Scientist: A tyrosine sits in a target loop just past a helix, with hydrophobic residues nearby. The target is an integrase zinc-binding domain-containing protein from Elysia crispata, and the binder is a nanobody. Both chains are numbered sequentially, without an antibody numbering scheme.

The target sequence is: MPVSAADIAAETKKDPTLAGVLQFTQNGWPSYVDEENLKPYFQRKEELTVESGVLQWGLRVIIPQKFRQRMLQELYENHQGMNKTKAIARSYVYWPNLDRDIETYGKRM

The starting nanobody is: QVQLQESGGGLVQAGGSLRLSCAASGSLSDYILMGWYRQAPGKEREFVATIQKFGLTKYADSVKGRFTISRDNAKNTVYLQMNSLKPEDTAVYYCAVARVTRSPSDEDMDYWGQGTQVTVSS

In silico complex, binder last:
């Protein structure tokens, strides 16, 4: 079943990293973050938005950890090559190391 | 090339409702963003609403709470449900799409419909 914006919103509030990113984006970021998992989002903080409980980086929807494998499966179902899959994913989704995850998934196929 | 056909415009009294439709030639799965824009006489075209590939929506402040954008992939169609219409909503409404792209230089992928007139009388 395709992942929906509602599914993403509900999971974002539960995701150990993204719950914090959501709170900081809505309420303000500290001047520094120590936690490695937060650093990619901190670096992009001026470009993060929240819409209906879903985090975005620009136009790209930030995908909670729980849905990343399903997302990778969906991305590969309609595309034949790794480079095309990366290009399509970059146009509308984001998570740290997205490209690496696409590569890893493609090699298992 | 993509062709977009709007329908559903017309004349309606203030407080009334209309539903606009935008039928696309070709699959909507190739587009990351579909939306509605409007242009009143003598004004610049303005953003109304967009729907993203996952179903995420965004609205102009002036229409938030009154308008709802949706899409039906089986019918290859995007809708704009307009409720509680006001005279200031009077405009030509245009459907537009943005392609799935890896690069900002793919700007020629923004396609526009011909527009449908919406007139809200007081």

How do they meet?

Colleague: Every complex here is a model, and every binding outcome is a prediction drawn from it, with nothing measured. That tyrosine is the target's Y92, and the binder touches it with I32 in CDR1 and K53 in CDR2. Also in CDR2, F54 sits in a hydrophobic pocket lined by the target's I8, V61, I63, M71, Y92 and V93, and forms a backbone-to-backbone hydrogen bond with target A5. The binder's L56 rests against the target's A5 and V54.

Scientist: What happens with R102E, in the binder's CDR3?

Colleague: It scores below the starting design. R102 has no stable contact with the target, and with glutamate there the complex cannot be modeled with confidence. Reversing the charge might disturb the loop or its electrostatics, but the contacts don't explain the result. The starting sequence remains the working design.

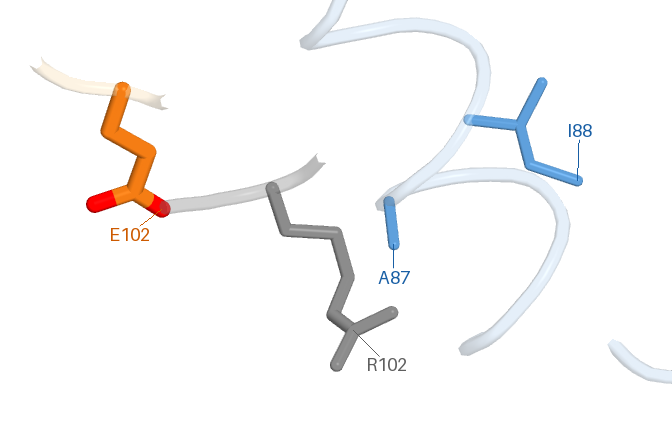
R102E laid onto the earlier pose near target A87 and I88, with the old side chain gray, the new one orange and target residues blue. In every panel, a dashed line is a polar contact in that particular model; the description keeps to bonds found in a majority of the models.

Scientist: And L56D in CDR2 together with T101D in CDR3?

Colleague: The pair is predicted to impair binding and is dropped. L56 lies against target A5 and V54, while T101 only grazes target S91, and the candidate has no reliable placement. A carboxylate is costly to bury against nonpolar side chains, which makes L56D a plausible cause, though the two mutations aren't separated.

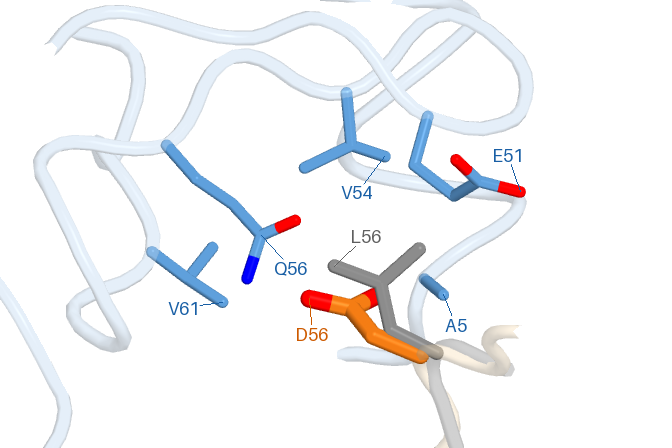
L56D laid onto the earlier pose, among target A5, E51, V54, Q56 and V61.

Scientist: How about I32L in CDR1 with V100L in CDR3?

Colleague: That candidate outperforms the starting design in silico. L32 keeps the contact with target Y92 and also reaches target L59. V100 only brushes target S91, whereas the longer L100 settles against Y92, and the binder's P104 picks up target R60. The leucines may fit the surface around the tyrosine better, but neither can take the credit alone. Both go into the working design.

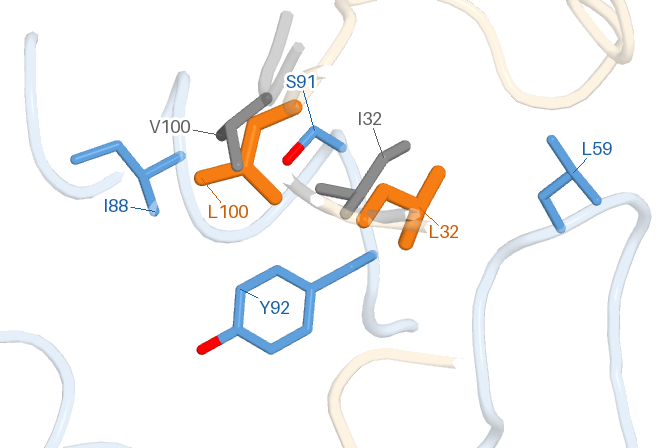
I32L and V100L with target L59, I88, S91 and Y92.

Scientist: What does F54N do in CDR2?

Colleague: Predicted affinity is much lower. The phenylalanine fills the pocket around target I8, V61, I63 and M71 and bonds to A5 through its backbone. With asparagine, no dependable binding arrangement emerges. A small polar amide probably makes a poor substitute among those greasy side chains, so F54 stays.

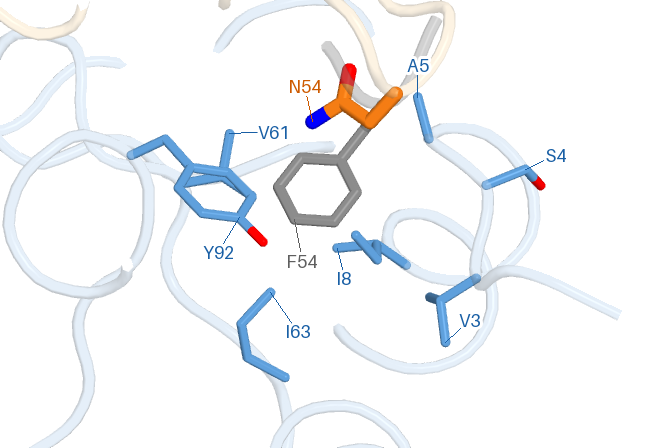
F54N laid onto the earlier pose, with target A5, I8, V61, I63 and Y92.

Scientist: Suppose its neighbors change, with K53L and L56Y.

Colleague: Together they score far below the working design. K53 leans on target Y92, and L56 on target A5, E51 and V54, but the candidate's position on the target is uncertain. It removes a charge on one side of F54 and adds bulk on the other, and either could be responsible. Neither mutation is kept.

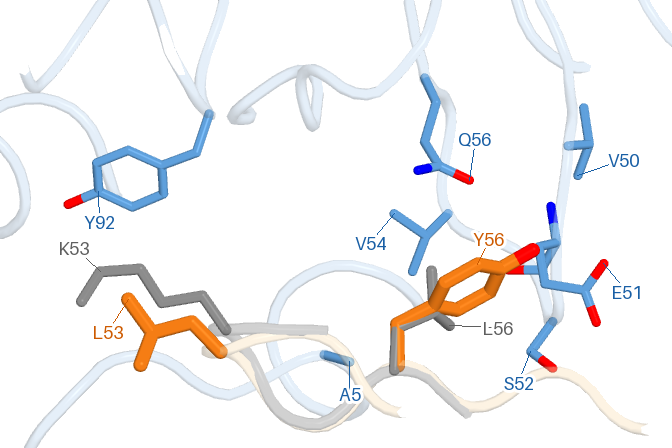
K53L and L56Y laid onto the earlier pose, near target A5, E51, V54 and Y92.

Scientist: What about T101I in CDR3?

Colleague: It is predicted to improve binding. Threonine hardly meets target S91, while isoleucine nestles against target L59 and Y92. Both residues are beta-branched, so the likely gain comes from replacing a hydroxyl with hydrocarbon that can reach those side chains. The binder's L100 gives up Y92 and its P104 gives up R60, yet the trade is favorable. I101 joins L32 and L100 in the working design.

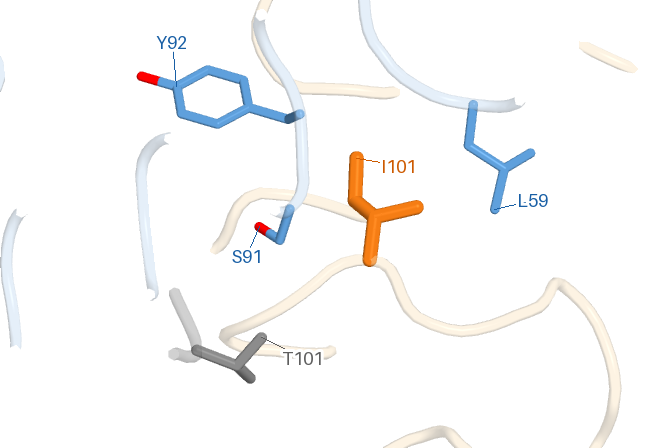
T101I with target L59, S91 and Y92, the old binder laid onto the new pose.

Scientist: And L32F with L100F?

Colleague: This candidate underperforms badly in silico. In the working design, L32 touches target Y92 and L100 now lies along I88 and S91 of the target helix. With both phenylalanines, the model finds no convincing fit. Rigid rings may be too bulky at one or both positions, even though they are hydrophobic. The leucines stay.

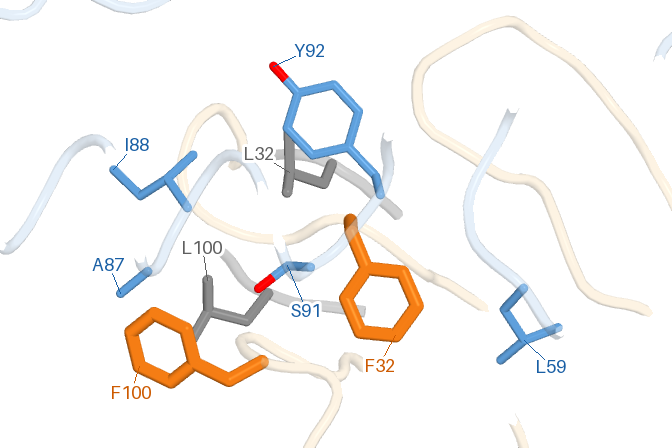
L32F and L100F beside target L59, A87, I88, S91 and Y92.

Scientist: How does D30W in CDR1 fare alongside K53Y in CDR2?

Colleague: The two are predicted to impair binding severely. D30 only skims target N78, but K53 rests on target Y92 and, in this model of the working design, forms a salt bridge with target E74. The candidate cannot be placed reliably. Tyrosine cannot supply that charge pairing, and tryptophan adds considerable bulk, so the cause could lie with either. Both are discarded.

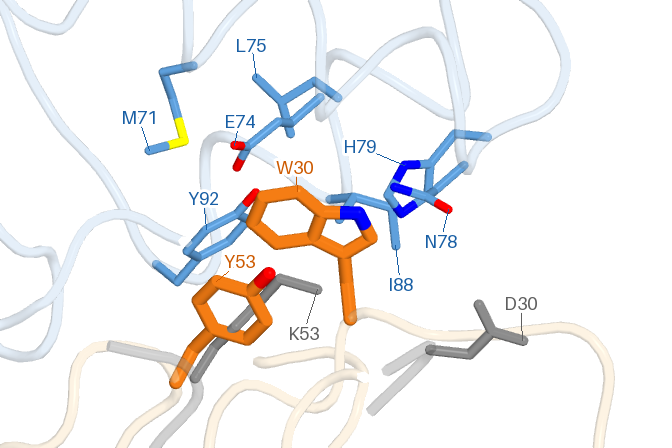
D30W and K53Y near target M71, E74, N78 and Y92.

Scientist: What comes of P104L in CDR3?

Colleague: Predicted affinity is much higher. Proline has no consistent target contact, whereas leucine lies against target L59. The binder's K58 also reaches L59, and its I101 gains a backbone hydrogen bond to target S91. Leucine probably helps cover a hydrophobic side chain, and removing proline's constraint may let the loop settle closer. L104 is carried forward in the working design.

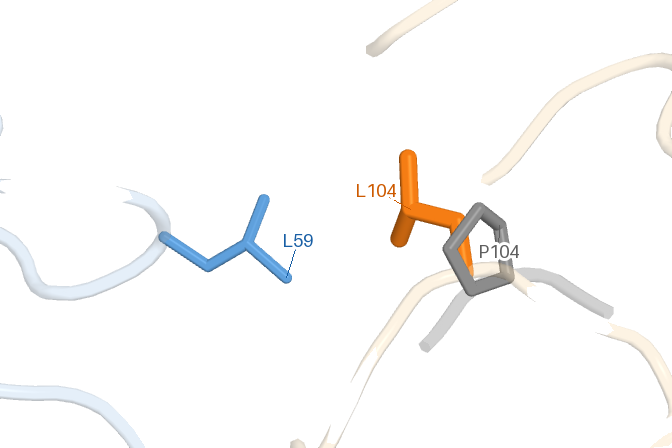
P104L beside target L59.

Scientist: Then L32P, in CDR1?

Colleague: It scores far below the working design. Proline still touches target Y92, as leucine does, and the binder's I101 even adds contact with target S91, so the contacts don't account for the drop. Proline restricts the backbone and lacks an amide hydrogen, which might strain CDR1. L32 is retained.

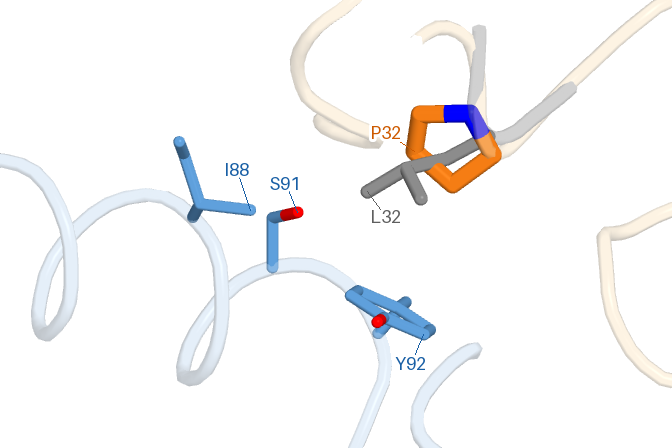
L32P with target I88, S91 and Y92.

Scientist: What is the result for L104R?

Colleague: A large fall in predicted affinity. Where leucine sits snugly against target L59, arginine makes only glancing contact, and the binder's K58 loses L59 too. That suggests this spot needs a nonpolar partner, which a long side chain with a charged tip provides poorly. The working design keeps L104.

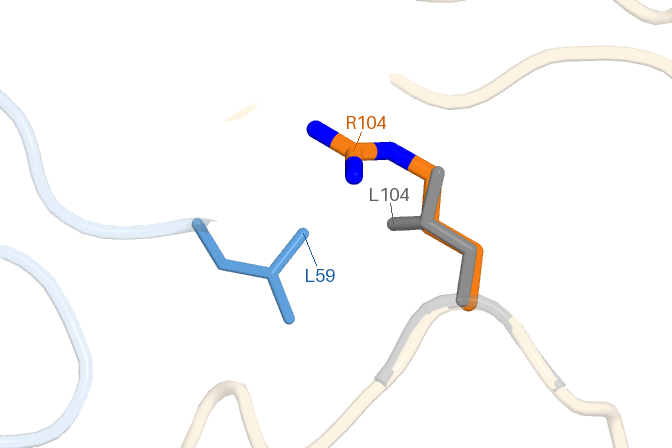
L104R beside target L59.

Scientist: And L32G combined with R102V?

Colleague: The combination underperforms by a wide margin in silico. Glycine trades leucine's side-chain contact with target Y92 for a backbone hydrogen bond to it, while V102 grazes target L59 just as R102 does. The binder's I101 gains contact with S91, but its F54 loses packing against target A5 and I63. Removing the leucine may loosen the neighboring interface, although a role for R102V can't be excluded. Neither is adopted.

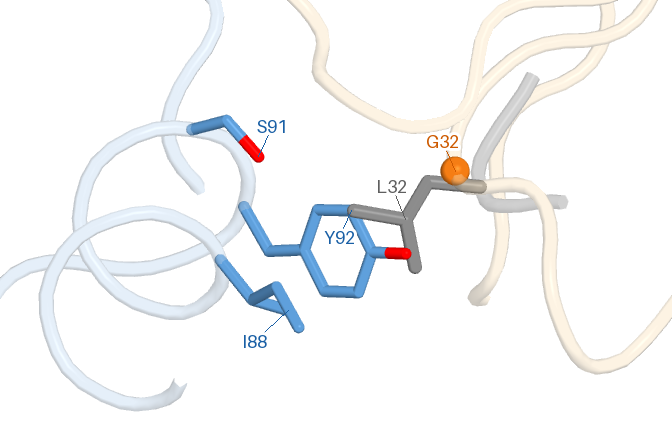
L32G with target I88, S91 and Y92.

Scientist: What does L56F give in CDR2?

Colleague: It scores below the working design. The ring keeps leucine's contacts with target A5 and V54 and adds V61. However, the binder's F54 loses both its hydrogen bond and its packing with A5, and K58 comes away from target L59. The larger side chain seems to win its extra contact by displacing its neighbors, so L56 stays.

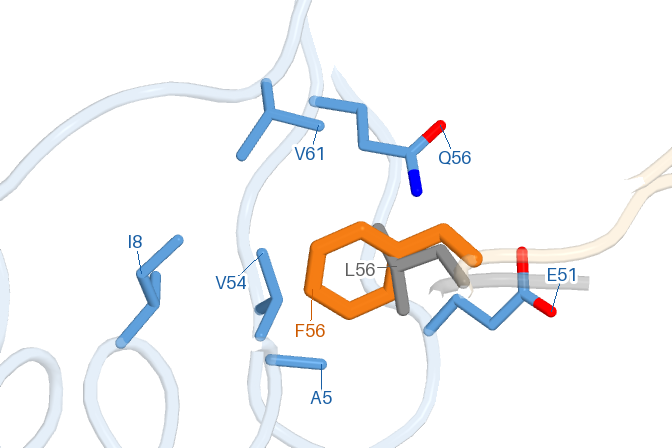
L56F among target A5, I8, E51, V54 and V61.

Scientist: How does F54S compare?

Colleague: Serine is predicted to impair binding sharply. It preserves the backbone bond to target A5, still touches Y92 and adds a backbone hydrogen bond there, but it leaves I8, V61, I63, M71 and V93 uncontacted. Elsewhere, the binder's Q52 bonds to the backbone of target L59 and its L56 meets E51, while I101 loses Y92. New hydrogen bonds apparently can't pay for an emptied hydrophobic pocket. The mutation is set aside.

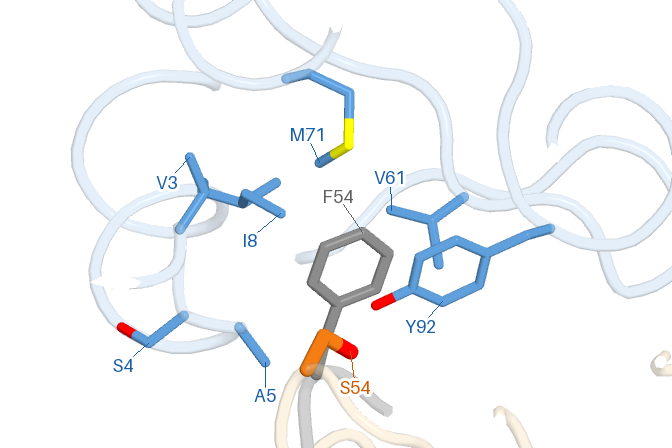
F54S with target A5, I8, V61, M71 and Y92.

Scientist: And F54L?

Colleague: Predicted affinity is essentially unchanged. Leucine keeps the backbone bond to target A5 and still reaches V61, M71 and Y92, though it gives up packing with A5, I8, I63 and V93. The binder's L32 adds target I88. A sizable hydrophobic side chain therefore seems sufficient here, even without an aromatic ring. With no gain, the working design holds on to F54.

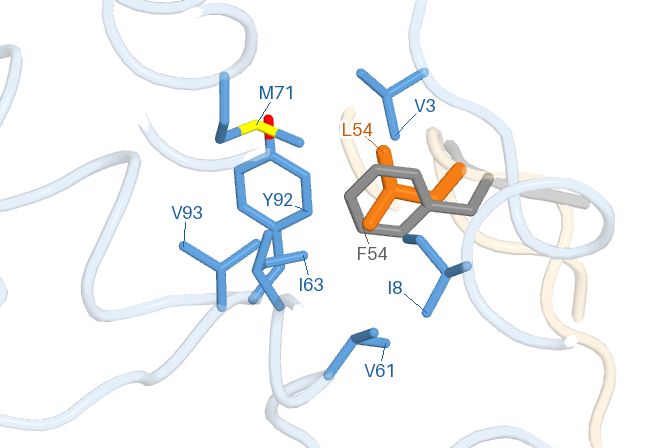
F54L among target I8, V61, I63, M71, Y92 and V93.

Scientist: What about I101N in CDR3?

Colleague: It scores well below the working design, a large loss. Isoleucine presses against target L59 and Y92 and makes a backbone hydrogen bond to S91. Asparagine only brushes these residues, and the bond is gone. As with the original threonine, a polar side chain seems ill suited to this nonpolar surface. I101 remains.

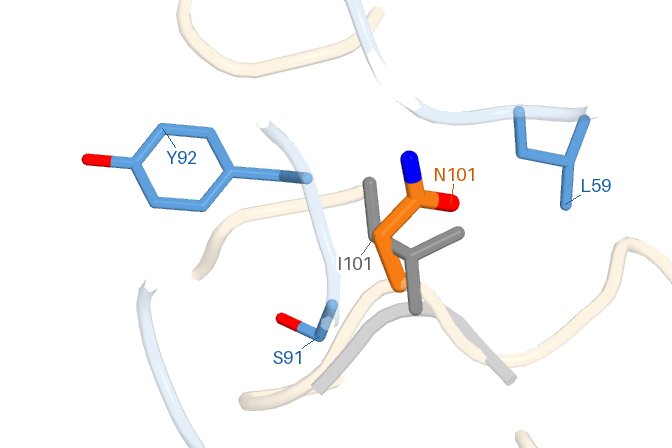
I101N with target L59, S91 and Y92.

Scientist: What does L56Y do by itself?

Colleague: It underperforms heavily in silico. Tyrosine keeps target A5 and V54, adds V61 and hydrogen-bonds to the backbone of A5. Yet the binder's F54 loses its own bond and packing with A5, and K58 loses target L59, just as with L56F. Aromatic bulk here appears to upset CDR2, though the contacts don't show why tyrosine costs more. This mutation could account for the earlier drop with K53L, leaving that one's effect unknown. Leucine stays.

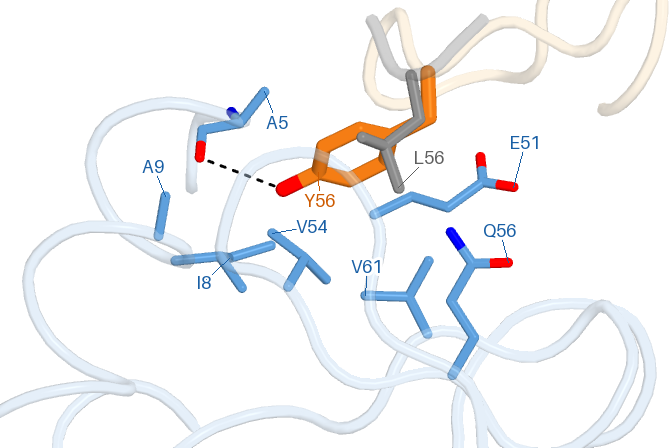
L56Y among target A5, I8, E51, V54 and V61.

Scientist: And I101Y?

Colleague: Predicted affinity is far lower. Tyrosine still touches target L59 but loses isoleucine's contact with Y92 and the backbone bond to S91. The binder's L104 is also parted from L59. The ring is probably too large for the space, so this position seems to select for shape as well as hydrophobicity. The working design is unchanged.

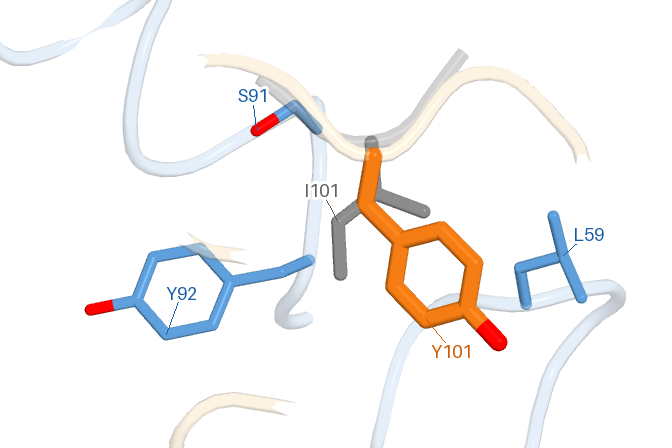
I101Y with target L59, S91 and Y92.

Scientist: What happens with F54P?

Colleague: The candidate scores below the working design. Proline keeps the backbone bond to target A5 and sits against S4 and A5, but no longer reaches into the pocket. The binder's Q52 gains a bond to the backbone of target L59 and its L56 touches E51, while K58 loses L59. The vacant pocket is the likely cost, although the contacts don't explain why proline loses less than serine. F54 is kept.

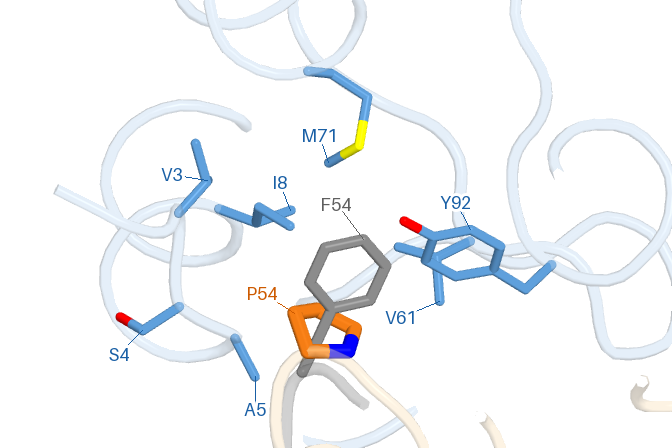
F54P with target S4, A5, I8, V61, M71 and Y92.

Scientist: Which design comes out best overall?

Colleague: The one carrying I32L, V100L, T101I and P104L. It scores far above the starting design, and its interface is predicted with confidence.

Its sequence is: QVQLQESGGGLVQAGGSLRLSCAASGSLSDYLLMGWYRQAPGKEREFVATIQKFGLTKYADSVKGRFTISRDNAKNTVYLQMNSLKPEDTAVYYCAVARLIRSLSDEDMDYWGQGTQVTVSS

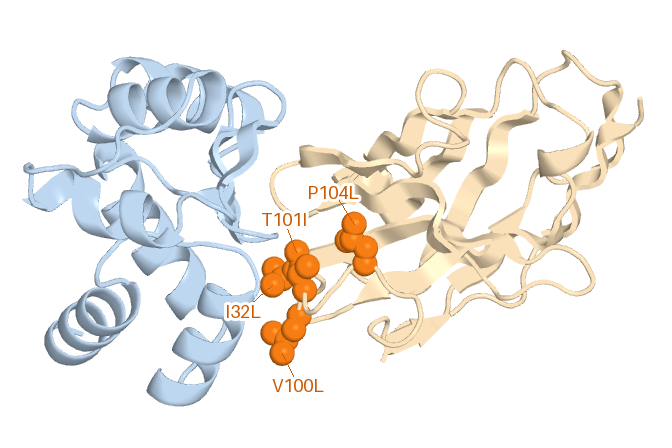
The whole final complex, with the target pale blue, the binder pale orange and the side chains that differ from the start as orange spheres.

Scientist: So what does this target want from a binder?

Colleague: The predictions favor closely fitting hydrophobic side chains around the target's Y92 and L59 and in the adjoining pocket. Binder position 54 needs enough nonpolar bulk to reach V61 and M71, with phenylalanine or leucine both serving, and its backbone pairs with A5. In CDR3, they favor isoleucine at 101, against L59 and Y92 with a backbone bond to S91, and leucine at 104, against L59. Leucine also suits 56, beside A5 and V54. The leucines at 32, on Y92, and 100, on I88 and S91, are favored as a pair. K53 on Y92 and K58 on L59 complete the interface, though neither is changed in isolation.

The predictions disfavor small or polar residues at 54, asparagine or tyrosine at 101, arginine at 104, aromatic rings at 56, proline at 32 and glutamate at 102. Extra bulk or a new hydrogen bond is not expected to help when it costs the hydrophobic packing or backbone pairing already in place.